# Side-chain preferences of a minibinder against a phage Gp138 N-terminal domain-containing protein

The binder covered a largely hydrophobic surface, formed by strands and a neighbouring helical segment and bordered by charged side chains, on a phage protein Gp138 N-terminal domain-containing protein from Pseudomonadota. All structures and effects on binding were computed, so they are plausible estimates rather than measurements.

Target sequence: MLNDIQTRIKSLFDHVDGAANVRDAIGQPIQRASVAFVVPVRERPAPNGRDVDIGQPLQEMIVTFGVVIGIKSVNDSTGNKAITTLESYRTNLRNSLYGWKPNAAYEPILLGDGDLVAFASGGLWWVDRFTTNTWYQGVNG

Starting minibinder, 63 residues: GPFEGISGEEAGVIMMLVLIFEALLADAEDVEEAVDDFLEPFPFDDPEDTKRRMLMVIRQRRQ

In silico complex, binder last:
């Protein structure tokens, strides 16, 4: 699922990558106009899951992931240009993912919270959360 | 403090990691376990020191 999301959004940012590269990205000056990193957050059982159905090894899981966004700041001592640029990238990101099924196993993606991280490493850093649901089918029974 | 013995750049990375962690996992019931999981994919020279500093900052922010 996370690789499908990276592929989906790869055209929206100058660089898209996975969780393992976040640390290096935030420790160096941003070198691209825009970057995004798809990161896992958590999976948990849905409150009304089907694990109580005898003879049906099927359980609904709520899956949360994040997109860490970095926007390079150039000639922008106040950060206002980066904020305006971020708004455009966030609009494109949310339009691309909202209501889209990553694959047949997942429900359409829903929007979650967004939070400012910092102005750092020559840019503006933001995180958007997203959720989807999936049905885990057991192999025993 | 949480930044004793490290550079300003290293302190900045710790602070950014905390802010990203809080944006993604603020509602985690076991914060220590959640920080462990969050840091696992990251290549740190001293991941236990990074975890310790993050937890100090997180605890201060929640008071």
């Amino acid at each position: 699922m996370l690789n499908d999301i990276q592929t989906r959004i790869k055209s929206l940012f100058d660089h898209v990558d996975g969780a393992a590269n976040v640390r290096d990205a935030i420790g160096q000056p941003i070198q691209r106009a825009s970057v995004a990193f798809v990161v896992p957050v958590r999976e948990r059982p849905a409150p009304n899951g089907r694990d109580v159905d005898i003879g049906q090894p099927l359980q609904e899981m709520i899956v949360t992931f994040g997109v860490v966004i970095g926007i390079k700041s150039v000639n922008d001592s106040t950060g206002n240009k980066a904020i305006t640029t971020l708004e455009s990238y966030r609009t494109n990101l949310r339009n691309s993912l909202y209501g889209w099924k990553p694959n047949a196993a997942y429900e359409p993606i829903l929007l979650g919270d967004g939070d400012l991280v910092a102005f750092a490493s020559g840019g503006l850093w933001w995180v958007d959360r997203f959720t989807t649901n999936t049905w885990y089918q057991g192999v025993n029974g | 403090g949480p930044f004793e013995g490290i550079s300003g750049e290293e302190a900045g990375v710790i602070m950014m990691l905390v802010l990203i962690f809080e944006a993604l996992l603020a509602d985690a019931e076991d914060v220590e376990e959640a920080v462990d999981d969050f840091l696992e994919p990251f290549p740190f020279d001293d991941p236990e020191d990074t975890k310790r500093r993050m937890l100090m900052v997180i605890r201060q922010r929640r008071q």

In the starting model, the binder's first helix laid Met16, Ile20, Leu24 and their neighbours across target Ile26, Val39, Val41, Val68, Val117, Ala120, Trp125 and Val127. Binder Phe42 and Phe44, in a loop, met target Ala19, Val22 and Arg23. Each mutant was made from, and compared with, the best design so far, termed the reference.

1. Ala26→Pro, in the loop after the binder's first helix, made predicted binding much stronger. Alanine had made no stable contact, whereas proline rested against target Arg129, and binder Leu25 gained a contact with target Arg42. The ring probably added packing surface while restricting the loop to a suitable shape. This mutant became the reference.

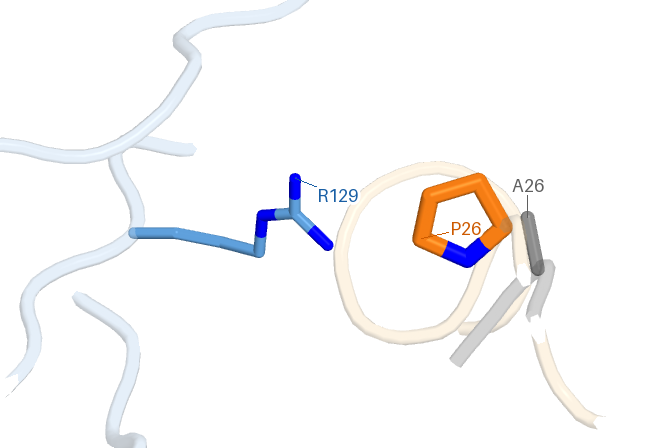
Ala26→Pro beside target Arg129, with the old side chain gray, the new one orange and the target's residues blue. Each close-up shows one of several predicted models, with close polar atoms joined by dashes; the discussion ignores those that don't recur across predictions.

2. Ala23→Asp, in the first helix, was strongly disfavored by the calculation. Alanine had lain against target Asp115 and Val127, but the mutant could not be placed reliably. A carboxylate there would probably be repelled by the former and poorly solvated beside the latter.

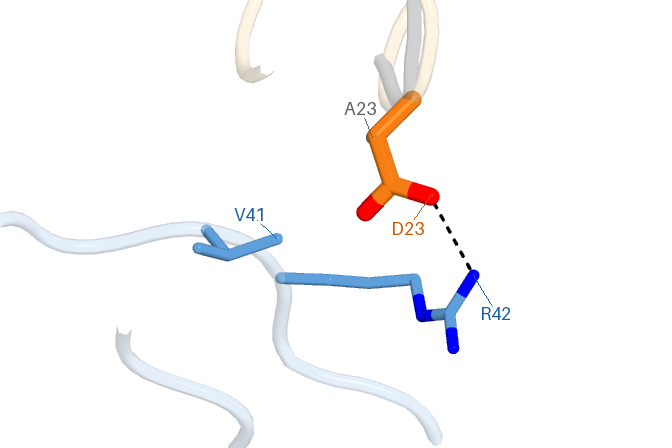
Ala23→Asp with target Val41 and Arg42, the reference binder overlaid on the new pose.

3. With Leu24→His, at the end of the first helix, the modelled interface deteriorated sharply. Leucine had contacted target Val41 and Val127 and formed a backbone hydrogen bond to target Arg129. The mutant's position was uncertain, suggesting that a flat, polar ring suited these valines poorly.

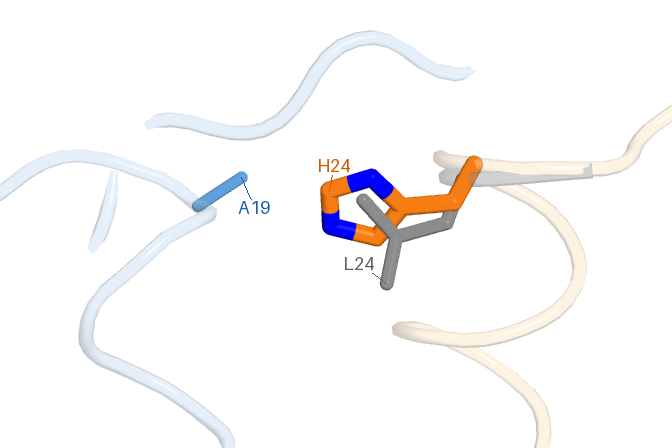
Leu24→His with target Ala19, the reference binder superimposed on the new pose.

4. The double mutant Leu17→Phe and Ile20→Val was predicted to bind far worse. Both original helix residues had touched target Ile26, and Ile20 also reached target Val68, Val117 and Val127. No dependable arrangement remained. Crowding by phenylalanine or a gap left by valine could have been responsible, but the mutations were not tested separately.

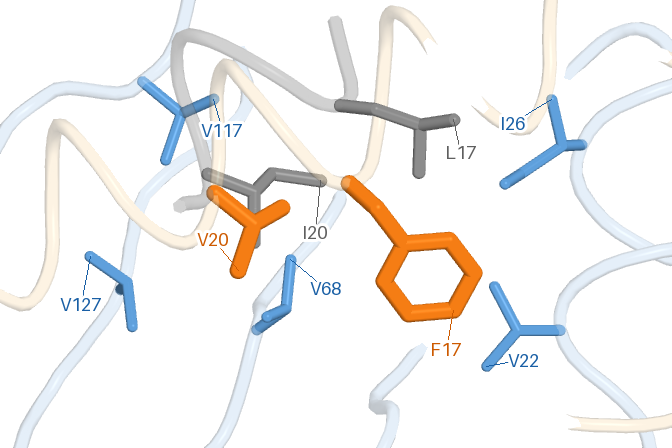
Leu17→Phe and Ile20→Val among target Val22, Ile26, Val68, Val117 and Val127.

5. Predicted binding was weaker after Asp45→Trp. This loop aspartate had only grazed target Arg23, and tryptophan found no lasting partner. Losing a negative charge near the arginine may have mattered, although such a marginal contact offered little evidence.

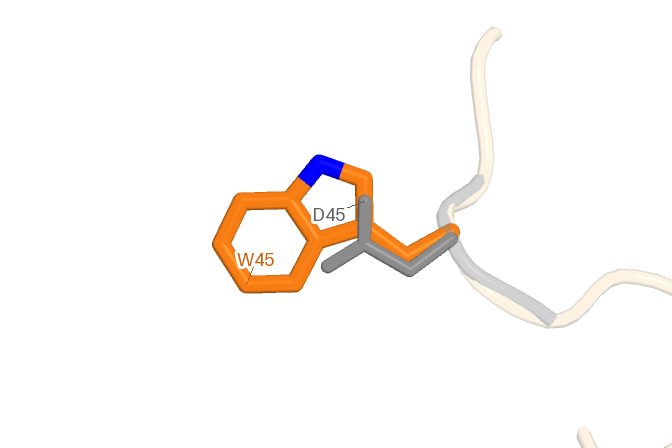
Asp45→Trp, with no target residue near enough to be drawn.

6. Gly8→Pro, early in the first helix, left predicted binding essentially unchanged. Neither residue engaged the target consistently, and proline is often tolerated near the start of a helix. Glycine was retained.

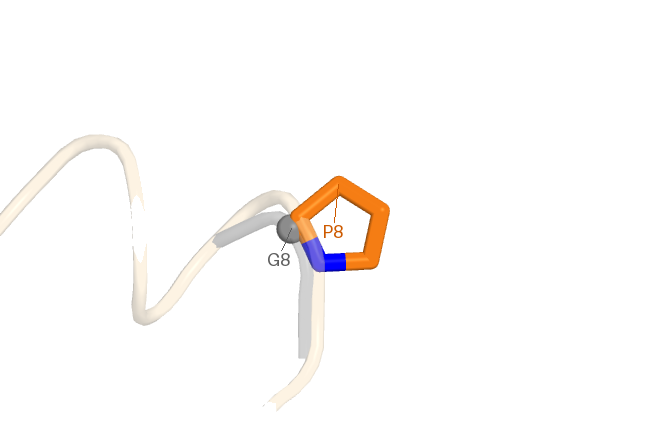
Gly8→Pro, with no target residue within drawing range.

7. The calculation heavily disfavored Leu24→Ile. Leucine's fit against target Val41 and Val127 gave way to a poorly defined complex. Because the two side chains are equal in size and similarly hydrophobic, shape was the likely cause: isoleucine branches closer to the backbone.

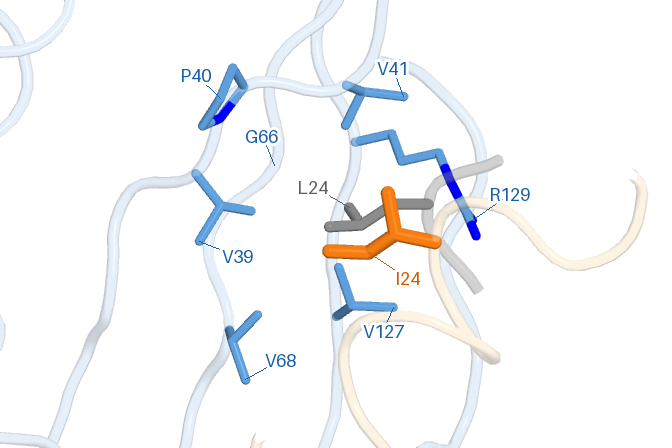
Leu24→Ile with target Val39, Pro40, Val41, Gly66, Val68, Val127 and Arg129.

8. Leu24→Ser made predicted binding much weaker. The model no longer settled on a reliable placement, presumably because a short, polar side chain could not cover target Val41 and Val127 as leucine had.

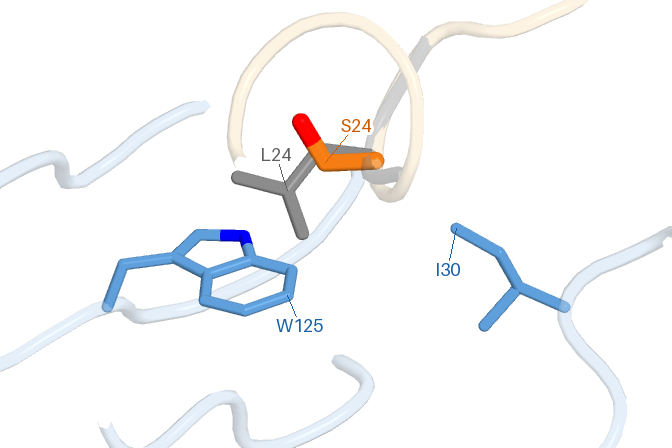
Leu24→Ser with target Ile30 and Trp125, the reference binder overlaid on the new pose.

9. The loop mutant Phe44→Ile was predicted to bind about as well as the reference. Phenylalanine had leaned on target Arg23, which isoleucine only brushed, so the aromatic ring appeared dispensable. The mutation was not carried forward.

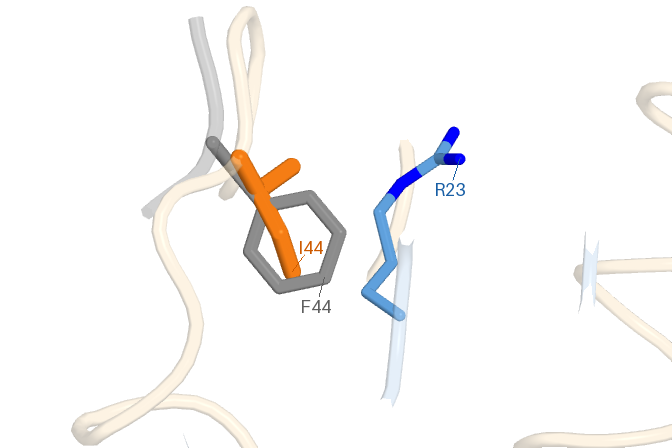
Phe44→Ile beside target Arg23.

10. With Leu25→Tyr and Pro41→Ala together, the modelled interface improved. In the loop, tyrosine kept leucine's contact with target Val41 and added a hydrogen bond to that residue's backbone, while losing target Arg42. In the binder's second helix, proline had touched target Ala19, whereas alanine met target Pro40. Binder Phe42 also gained target Val39, although binder Ile20 lost target Val127 and binder Ala23 lost target Asp115. The hydrogen bond or the altered seating may have helped, but neither mutation could be credited alone. Both entered the reference.

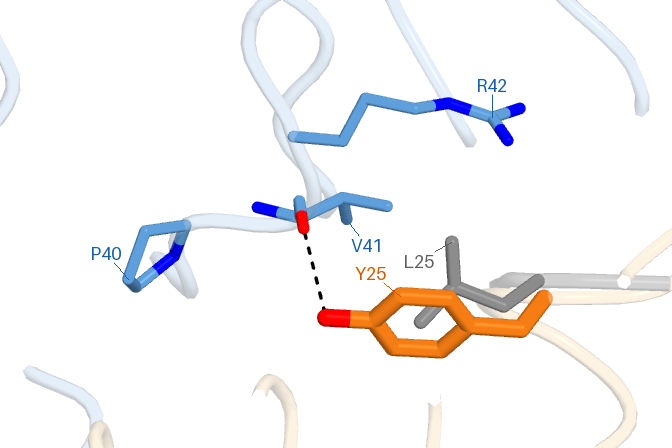
Leu25→Tyr beside target Pro40, Val41 and Arg42.

11. Ala23→Met combined with Pro26→Tyr was strongly disfavored by the calculation. Methionine extended from alanine's contact, target Val127, to Asp113, Gly114 and Asp115. Tyrosine lay against target Arg129, as proline had, and hydrogen-bonded to it and to Asp113. Binder Asp27 gained a salt bridge to the same arginine, and binder Ile20 regained target Val127. These added contacts did not explain the outcome; crowding at position 23 or loss of proline's rigidity may have outweighed them.

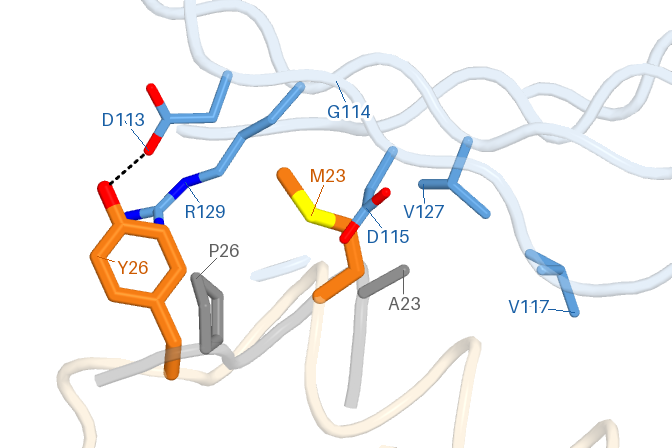
Ala23→Met and Pro26→Tyr with target Asp113, Gly114, Asp115, Val117, Val127 and Arg129.

12. Phe44→Val was predicted to bind better. Valine sat against target Arg23 just as phenylalanine had. A compact side chain may have fitted the loop more easily, but the contacts did not establish why valine helped when isoleucine had not. This mutant became the reference.

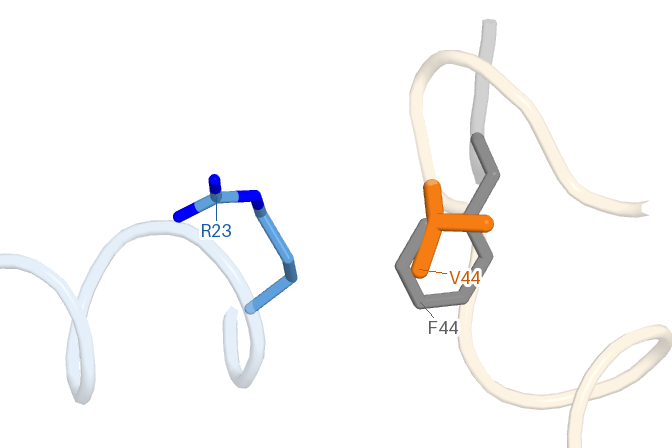
Phe44→Val beside target Arg23.

13. Ile20→Ala with Phe42→Trp caused a large deterioration of the modelled interface. Isoleucine had bridged target Ile26, Val68 and Val117, and phenylalanine had covered target Ala19, Val22 and Val39. The mutant had no trustworthy placement. Alanine may have left a cavity, or tryptophan may have been too bulky; their effects could not be separated.

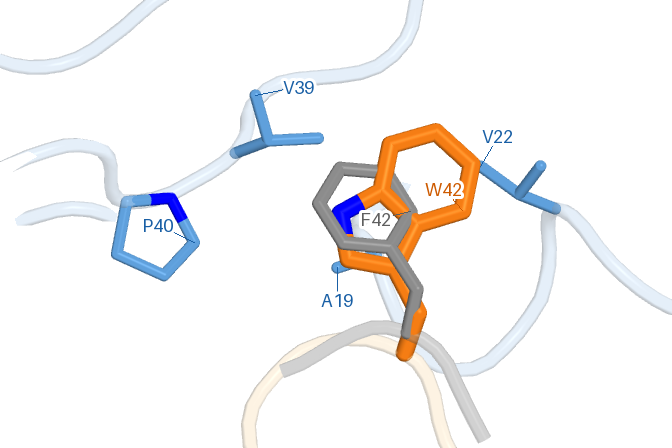
Phe42→Trp among target Ala19, Val22, Val39 and Pro40.

14. Leu24→Ser, made on the updated reference, was again predicted to bind far worse. Leucine here contacted target Val39 as well as Val41 and Val127, and the serine mutant could not be positioned with confidence. The intervening mutations evidently did not compensate for losing this packing.

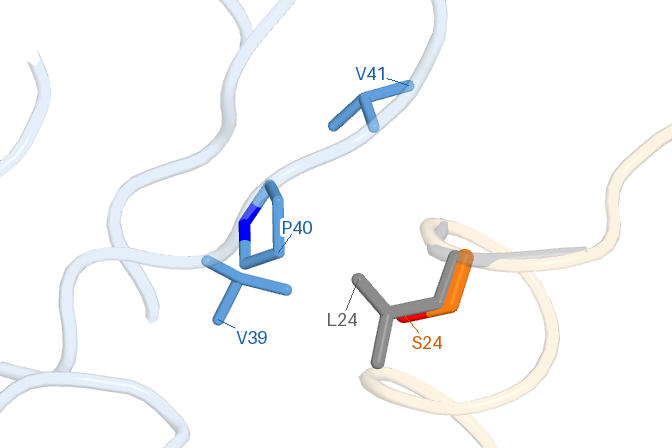
Leu24→Ser with target Val39, Pro40 and Val41, the reference binder superimposed on the new pose.

15. After Ala23→Asn, predicted binding was much weaker. Both residues touched target Val127, so the contacts alone gave no explanation. Together with the aspartate and methionine mutants, the result suggested that this helix position needed a small, nonpolar side chain.

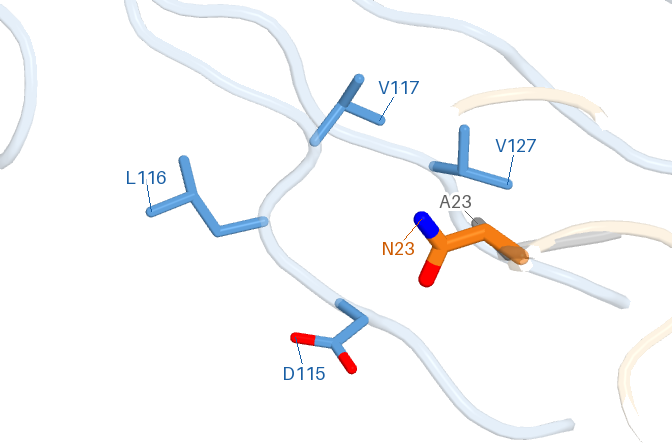
Ala23→Asn with target Asp115, Leu116, Val117 and Val127.

16. Leu24→Glu was strongly disfavored by the calculation. The well-defined packing on target Val39, Val41 and Val127 was replaced by an uncertain arrangement, probably because burying a charge among valines is costly.

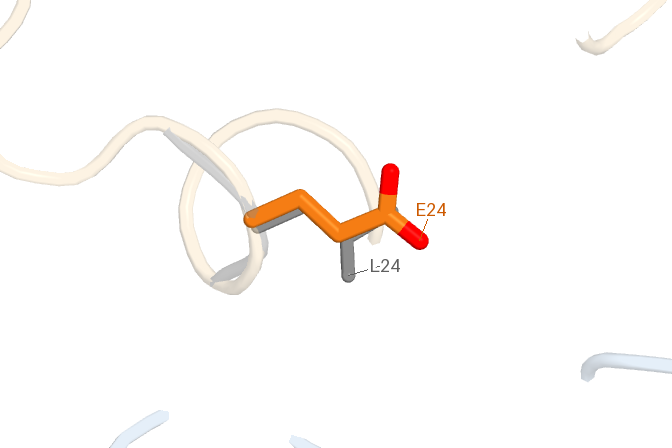
Leu24→Glu, the reference binder overlaid on the new pose, with no target residue close enough to be drawn.

The best design was mutant 12, which carried Leu25→Tyr, Ala26→Pro, Pro41→Ala and Phe44→Val. Its interface was modelled with confidence, and it was predicted to bind far better than the starting design.

Final sequence: GPFEGISGEEAGVIMMLVLIFEALYPDAEDVEEAVDDFLEAFPVDDPEDTKRRMLMVIRQRRQ

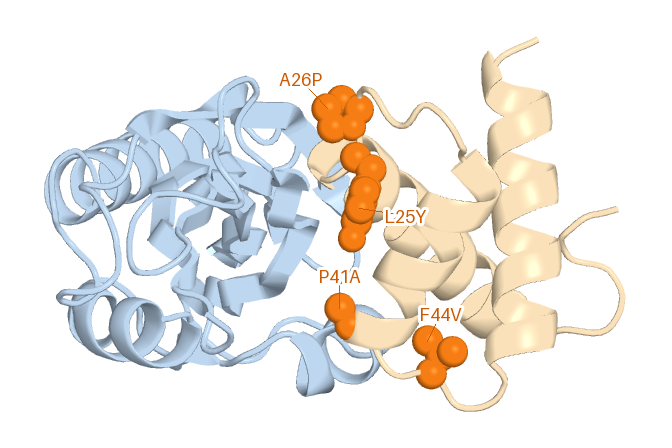
The final complex, with the target pale blue, the binder pale orange and the side chains that differ from the start as orange spheres.

Overall, the predictions favored a closely fitted hydrophobic helix face against the target's valine-rich strands and Ile26. Binder position 24 called for leucine against target Val39, Val41 and Val127, and position 23 for alanine against target Val127. Binder Ile20 and Phe42 each spanned the target's helical segment and strands, although they were varied only in double mutants; Met16 also packed broadly but was never varied.

Around this core, the calculation favored proline at binder position 26 against target Arg129, a compact valine at 44 against target Arg23, and the pairing of Ala41 with Tyr25, which hydrogen-bonded to the backbone of target Val41. It disfavored polar, charged or β-branched replacements for Leu24, larger or polar side chains at 23, and tryptophan in place of Asp45. Additional contacts alone did not ensure stronger predicted binding.